# Side-chain swaps in a minibinder against a PUL domain-containing protein

Target, a PUL domain-containing protein: MRDGNLRAAIILLVSSSFLDESHNNVRVAASSLLFNLSLANRKARKDSKPSLSGDDELELAASVVEAISLEEKSAEALHGMLLALGHLVYGTALDGELPDLLQAVGAEDSILAKKSKFPGEKLVTEVGAELLGKGLRKP

Starting binder, 87 residues: MIFALIFIIKFKGLEVDEKLLERLKNSYEALLEYAKRLSDEERKEEIRDTTVDYILALREAIKGGDVKEIEKVIKEYIKFVDEVKNN

Backbone model:
């Protein structure tokens, strides 16, 4: 089931990449699926149950950062993507592969850019600030 | 997804030809621009579905750590992109 959910997320992310910017609702739906997958993965880790493999987590995290970087229009979609990133990183070891990946892909710079672009949107700025303050690995 | 997978290849230290990765990136960007301009939704959906198939194949090659298979999938996708844009 988790492989099937990741496959569905891949399909939705690719579909949203082929849409023009007037289709905000589809990008919001993609962000919601990313959020739900990330939250389910966080809950599975907390319960010591089967979760995404380490490689699948890295891929999902990189894909979420890519989606954040590409989203220029919808604060609602960004909110879901930022929450997804937060759930992926919550409770991970500071010296694991995931923090290293997020530093290398420039997740902090991407979040800062979106905070600047949407300064009046609390859904973006507050979640972004929390990620920058608590969620991402320090170099 | 393609950009994330290129990044994962580099992050994992897999020794894939950098020129080929740059071609993949450029091909994917060109395909997205081409597909966004299409008015034929069925053709757009076919291109999307084929891209998904290649992304899934590339994911499996990366998980296997098989540099030759990774490069094979990348070359096949680039050829697909060229064929789409020329037809």
């Amino acid at each position: 089931m988790r492989d099937g959910n990741l496959r569905a997320a891949i399909i939705l992310l690719v579909s949203s990449s082929f849409l023009d910017e007037s289709h905000n609702n589809v990008r919001v739906a993609a962000s919601s699926l990313l959020f739900n997958l990330s939250l389910a993965n966080r809950k599975a880790r907390k319960d010591s149950k089967p979760s995404l493999s380490g490689d699948d987590e890295l891929e999902l995290a990189a894909s979420v950062v890519e989606a954040i970087s590409l989203e220029e229009k919808s604060a609602e979609a960004l909110h879901g993507m930022l929450l997804a990133l937060g759930h992926l990183v919550y409770g991970t070891a500071l010296d694991g592969e995931l923090p290293d990946l997020l530093q290398a892909v420039g997740a902090e710079d991407s979040i800062l850019a979106k905070k600047s672009k949407f300064p009046g949107e609390k859904l973006v700025t507050e979640v972004g600030a929390e990620l920058l303050g608590k969620g991402l690995r320090k170099p | 997804m393609i950009f994330a997978l290129i990044f994962i290849i580099k992050f994992k230290g897999l020794e894939v030809d950098e020129k080929l990765l740059e071609r993949l990136k450029n091909s994917y960007e060109a395909l997205l621009e081409y597909a966004k301009r299409l008015s034929d939704e069925e053709r757009k959906e076919e291109i999307r579905d084929t891209t998904v198939d290649y992304i899934l194949a590339l994911r499996e090659a990366i998980k296997g750590g098989d540099v030759k298979e990774i490069e094979k999938v990348i070359k096949e996708y680039i050829k697909f992109v060229d064929e789409v844009k020329n037809n």

The target's helical site includes nonpolar residues (I10, V14, F18, L101, V105) and acidic ones (D3, D55, D56, E59, E66). Structures and binding effects here are model predictions, so experiments could disagree.

Each trial alters the reference, the best design so far, and its swaps are kept only where stated. Numbered positions belong to the binder, while residues written like E59 belong to the target.

## Trial 1: F to L at position 7, K to D at position 12

How does helix 1 take these swaps?

Result: They are predicted to be very harmful, and no reliable pose emerges. The original ring lies against L101, A104 and V105, and the lysine pairs with D55. Lost nonpolar surface or charge repulsion could be responsible.

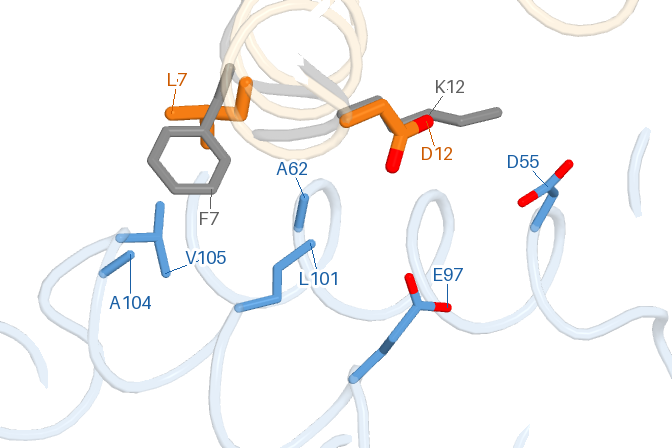
Swaps at positions 7 and 12 near target L101 and D55, laid onto the earlier pose, with old side chains gray, new ones orange and target residues blue. In every panel, a dashed line is a polar contact in that particular model; some don't hold up in repeat predictions, and the text doesn't count them.

## Trial 2: M to P at position 1, A to S at position 4, D to N at position 49

What happens to the modelled interaction?

Result: It gets stronger, making this the reference. The N-terminal proline keeps methionine's contacts with I10, L13 and V14 but leaves E59, S63 and E66. In helix 1, serine adds hydrogen bonds to E66 and the backbone of A62 and S63, a plausible but unisolated benefit. Position 49 has no steady contact either way.

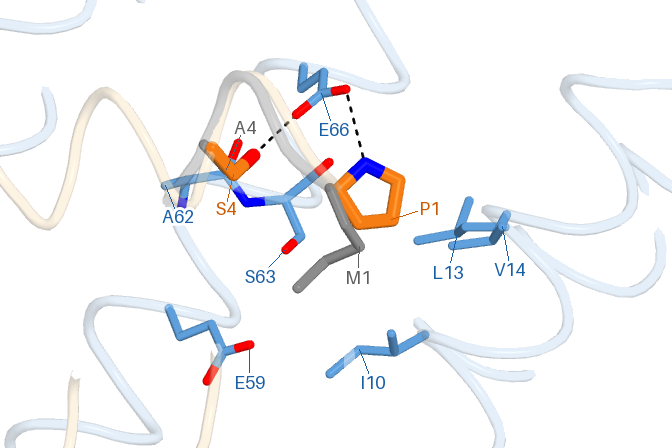
Proline 1 and serine 4 with target V14, A62, S63 and E66.

## Trial 3: L to E at position 5, F to Y at position 11, A to P at position 35

How does this combination compare?

Result: It is far inferior by the score. Glutamate replaces a leucine touching E59, bringing like charges together. Position 11, in helix 1, trades D100 and L101 for L58. Proline still meets F18 but may strain helix 2.

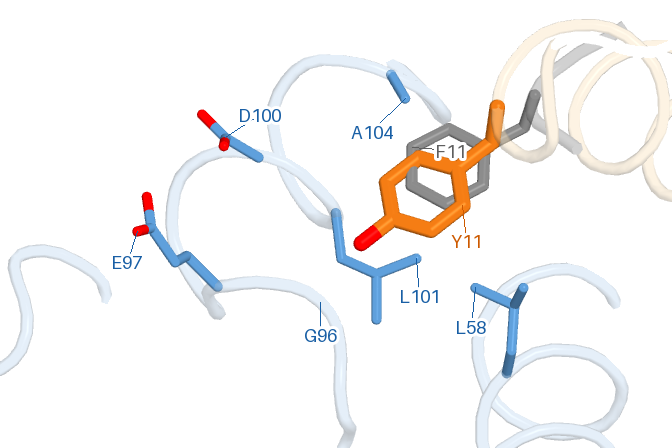
F to Y at position 11, with target L58, D100 and L101.

## Trial 4: F to G at position 7, L to V at position 32, L to F at position 56

What follows from resizing side chains in each helix?

Result: The set is computed to be unfavorable. Glycine only grazes V105, valine keeps F18 but loses S17, and phenylalanine stays beside R7 while exchanging I11 for I10. Removing the ring at position 7 is one likely cost.

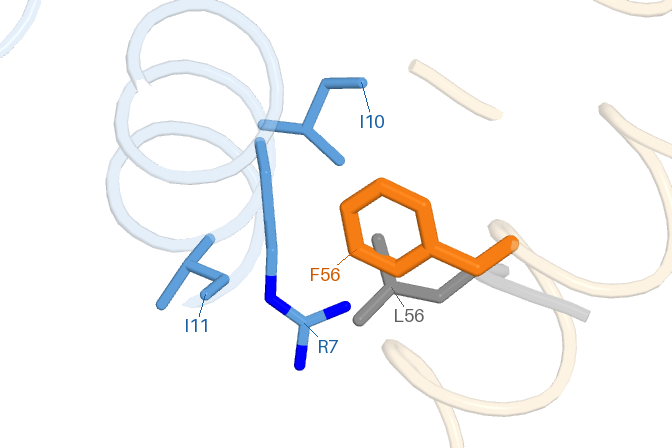
L to F at position 56, with target R7, I10 and I11.

## Trial 5: F to H at position 3

How does histidine fare in helix 1?

Result: It is predicted to be deleterious. Histidine rests against E66, as phenylalanine does, and even adds a hydrogen bond. However, position 1 loses I10 and position 31 loses F18, which may outweigh it.

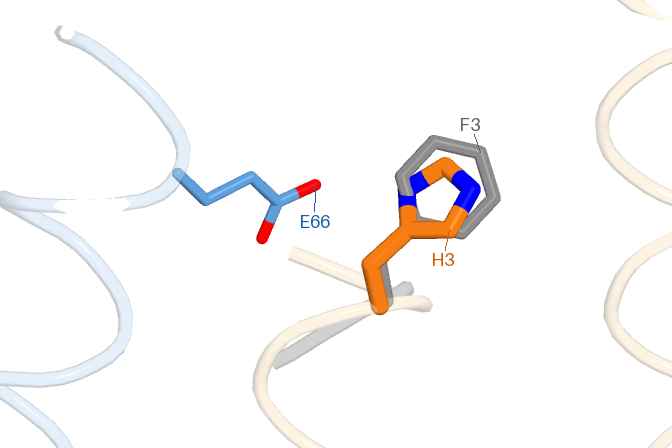
F to H at position 3, beside target E66.

## Trial 6: F to L at position 11, K to Q at position 36

What does this pair do?

Result: The modelled interaction gets much weaker. Leucine touches L58 instead of D100 and L101. In helix 2, glutamine hydrogen-bonds to the backbone of S17, which lysine only brushes, apparently without compensating.

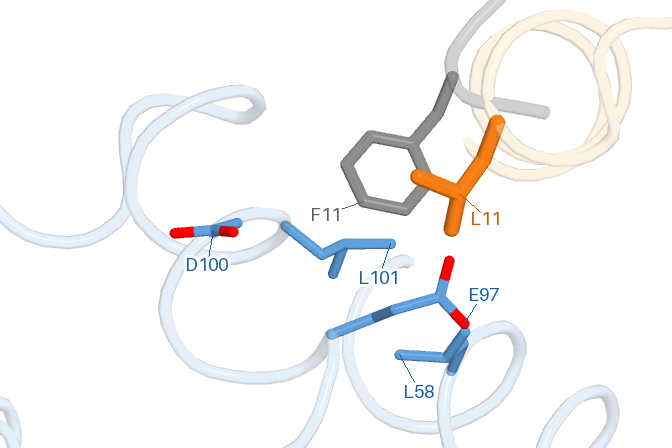
F to L at position 11, with target L58, D100 and L101.

## Trial 7: P to E at position 1, L to I at position 31, R to Q at position 59

Which way does the prediction move?

Result: These swaps are computed to be highly unfavorable, leaving the pose uncertain. In the reference, proline sits on a nonpolar patch, leucine touches F18, and helix 3's arginine forms salt bridges with D3, D56 and E59. Glutamine lacks the charge for these, though the other swaps may share the blame.

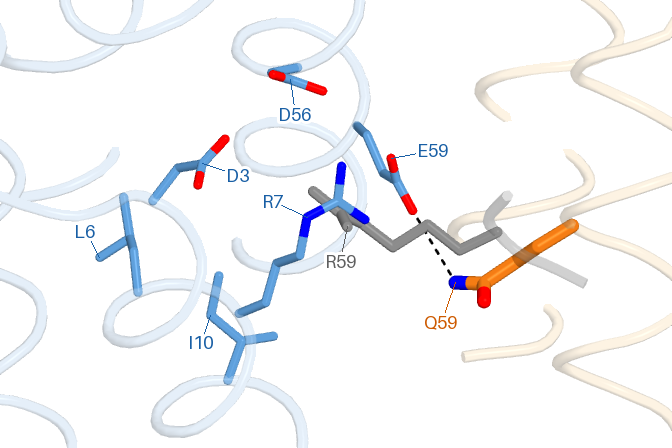
R to Q at position 59, with target D3, D56 and E59.

## Trial 8: F to Y at position 3, E to I at position 60

How do these swaps rank?

Result: The variant is superior by the score and becomes the reference. Tyrosine keeps E66 and reaches L70, while the binder's tyrosine 28 gains a hydrogen bond to S17. Position 60, in helix 3, has no lasting contact before or after. Either swap could contribute.

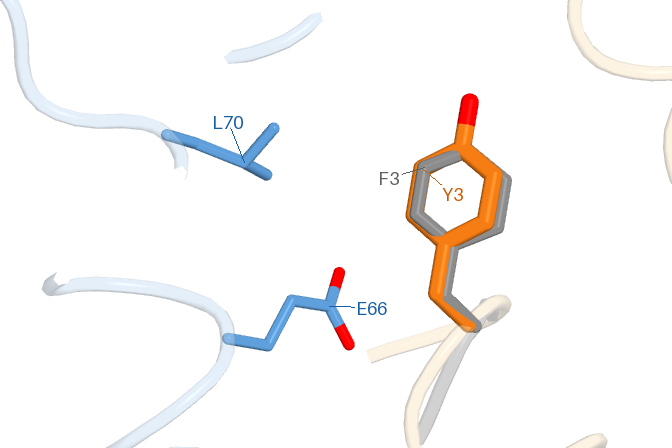
F to Y at position 3, with target E66 and L70.

## Trial 9: I to V at position 2

What is the effect of this shortening in helix 1?

Result: It is predicted to be neutral, so isoleucine stays. Both residues only skim E66, suggesting little depends on this side chain.

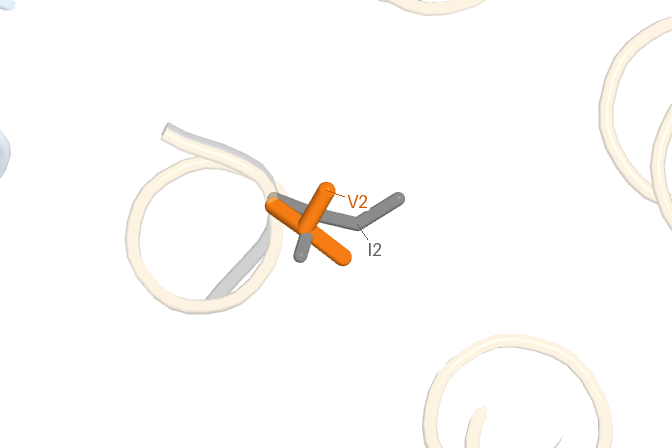
I to V at position 2, with no target residue near enough to draw.

## Trial 10: I to Y at position 2, F to Y at position 7, F to W at position 11

How do larger rings in helix 1 fare?

Result: Together they are predicted to be strongly deleterious. Position 2 remains marginal, and tryptophan keeps the old contacts while adding a hydrogen bond to E97. Position 7 loses L101 and A104, perhaps because a hydroxyl suits that nonpolar patch poorly.

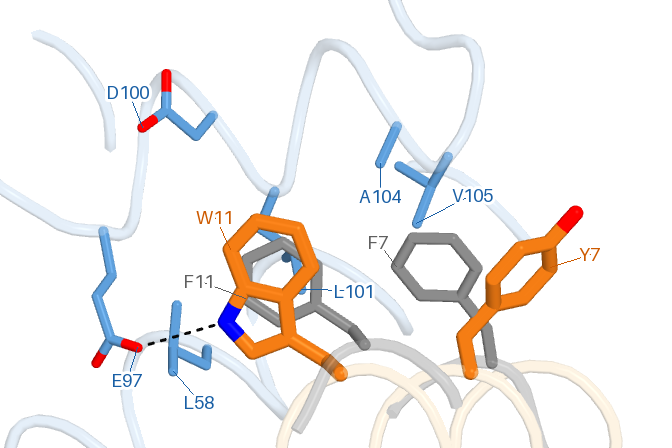
Tyrosine 7 and tryptophan 11 with target E97, L101, A104 and V105.

## Trial 11: L to Y at position 5

What does tyrosine do here in helix 1?

Result: It is predicted to be helpful and joins the reference. Tyrosine lies against E59, as leucine does, and adds a hydrogen bond to it. That probably explains the gain, which comes despite position 59 losing I10 and D56.

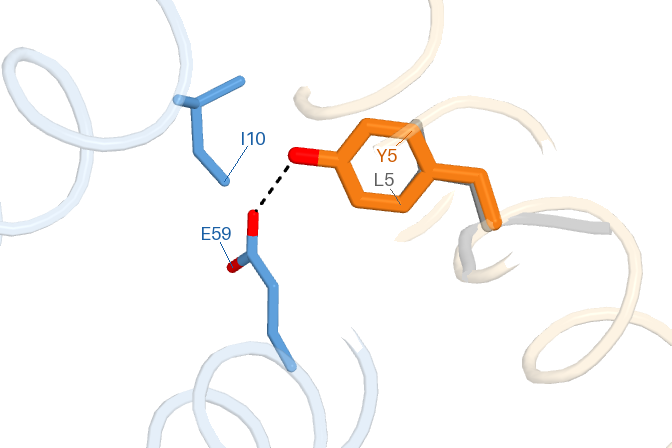
L to Y at position 5, with target I10 and E59.

## Trial 12: R to I at position 59

How does helix 3 take a nonpolar residue here?

Result: The modelled interaction gets far weaker. Arginine's salt bridges to D3 and E59 vanish, and isoleucine makes only glancing contact with I10 and E59. This lone swap suggests the acidic patch needs a long, positive partner.

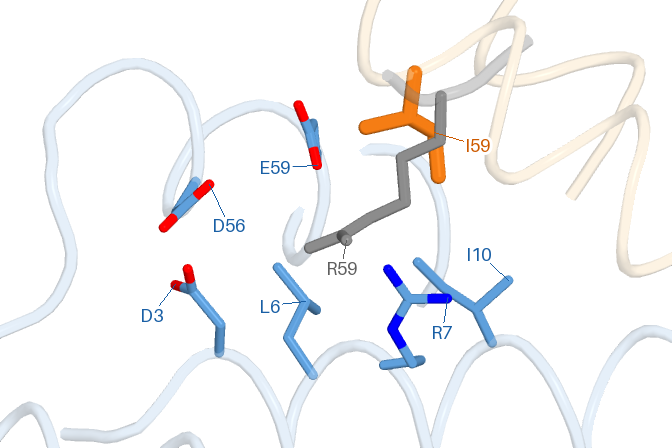
R to I at position 59, with target D3, I10 and E59.

## Trial 13: P to R at position 1, I to M at position 47, R to Y at position 59

Where does this variant stand?

Result: It is greatly inferior by the score, with no dependable pose. The swaps replace residues touching the I10 patch, F18 and the acids D3 and E59, respectively. Losing arginine 59 could suffice, given trial 12.

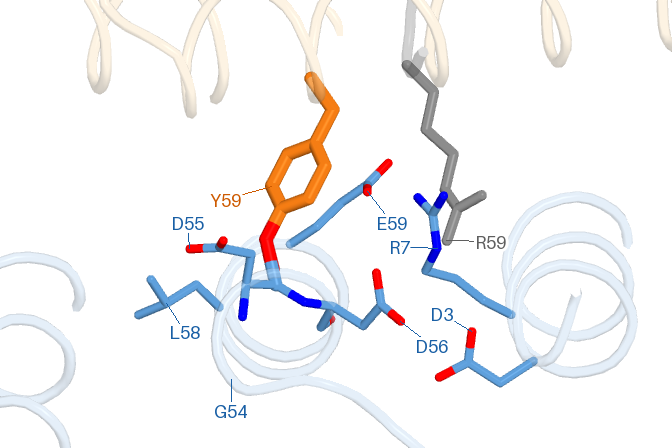
R to Y at position 59, with target D3, D56 and E59.

## Trial 14: S to V at position 4, R to H at position 59

What comes of these swaps together?

Result: They are predicted to be very harmful. Valine touches A62 and E66 but loses serine's hydrogen bonds. Histidine hydrogen-bonds to E59, probably a poor substitute for arginine's salt bridges.

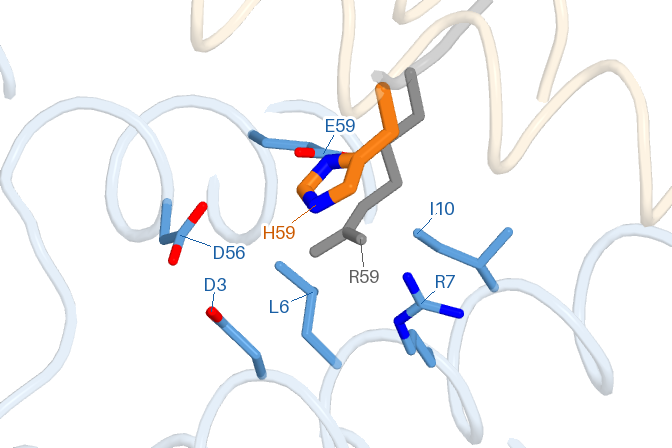
R to H at position 59, with target D3 and E59.

## Trial 15: F to R at position 11, T to F at position 51, R to W at position 59

How does the model respond?

Result: The set is computed to be severely unfavorable, and the pose moves. The new arginine pairs with D55 and E97, abandoning D100 and L101. In helix 3, phenylalanine adds V14 to threonine's F18 contact, and tryptophan meets R7 and E59 without salt bridges. The new contacts apparently cannot replace the old.

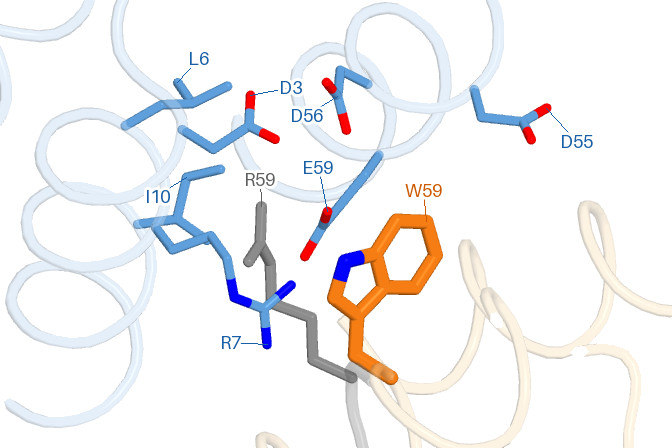
R to W at position 59, with target D3, R7 and E59.

## Trial 16: F to E at position 7, L to D at position 32, L to E at position 56

What do three acidic residues do?

Result: The modelled interaction gets weaker. Position 7 keeps only V105, position 32 trades S17 for a hydrogen bond to L19's backbone, and position 56 exchanges I11 for a salt bridge with R7. Placing charges against nonpolar surface may cost more than these bonds return.

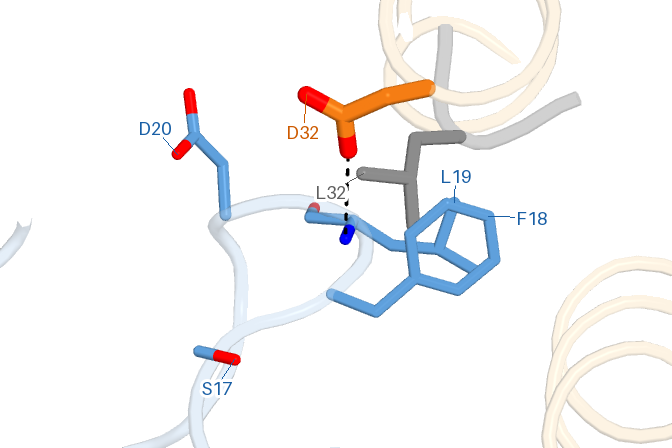
L to D at position 32, with target S17, F18 and L19.

## Trial 17: K to R at position 12, Y to R at position 28

How does this pair of arginines compare?

Result: It is predicted to be highly deleterious. Position 12 keeps D55 and adds a salt bridge to E97. However, position 28, in helix 2, loses its hydrogen bond to S17, and position 7 slips off L101 and A104, possibly the greater costs.

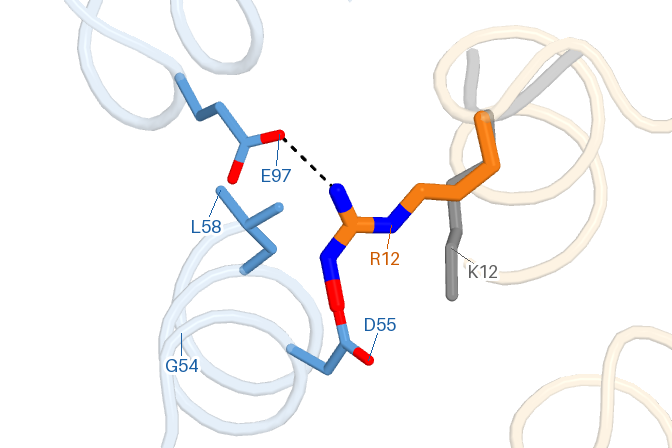
K to R at position 12, with target D55 and E97.

## Trial 18: F to L at position 11, L to Y at position 32

What happens when ring and leucine trade places?

Result: The variant is far inferior by the score. Leucine meets E97 rather than D100 and L101, and tyrosine keeps F18 but loses S17. As in trial 6, the missing ring at position 11 is a suspect.

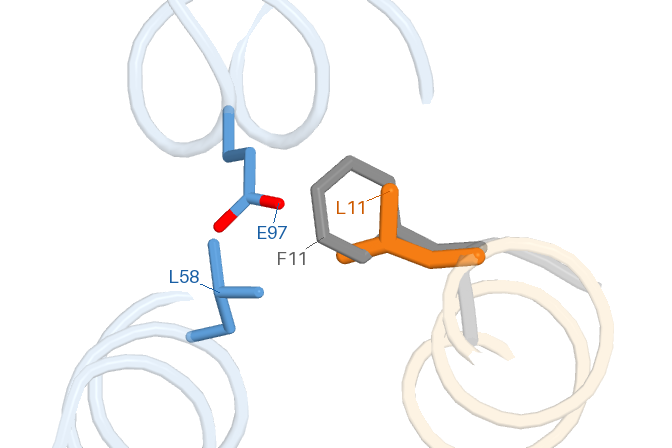
F to L at position 11, with target L58 and E97 and the old binder laid onto the new pose.

## What the predictions favor

The best design combines the swaps of trials 2, 8 and 11. It is far superior to the start by the score, with a confidently predicted interface.

Final binder: PIYSYIFIIKFKGLEVDEKLLERLKNSYEALLEYAKRLSDEERKEEIRNTTVDYILALRIAIKGGDVKEIEKVIKEYIKFVDEVKNN

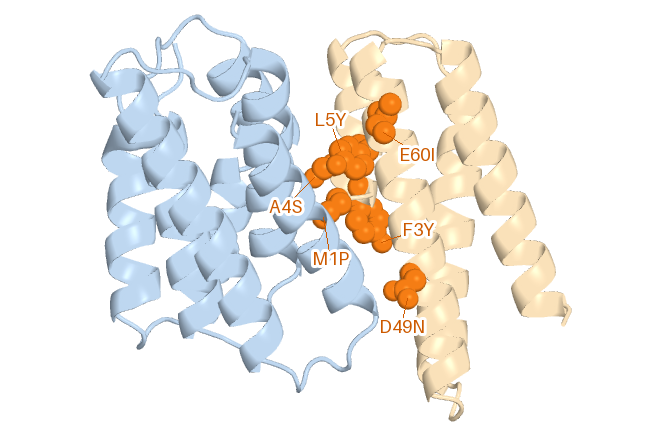
The final complex, with the target pale blue, the binder pale orange and changed side chains as orange spheres.

In helix 1, the predictions favor phenylalanine at positions 7 and 11, covering the surface around L101, although neither is tested alone. They also favor hydroxyl-bearing residues: tyrosine at 3 beside E66, serine at 4 bonding to A62, S63 and E66, and tyrosine at 5 bonding to E59. Only the last is isolated as a gain.

Positive side chains suit the target's acids, most clearly arginine at 59 facing D3 and E59, alongside lysines at 12 and 63. Proline at 1 and the largely nonpolar residues at 32, 35, 47, 52, 55 and 56 cover the stretch from I10 to F18, while tyrosine at 28 bonds to S17.

The predictions argue against removing arginine 59, putting histidine at 3, or placing acids beside target acids or nonpolar patches. New hydrogen bonds and salt bridges often fail to rescue a variant that loses established contacts.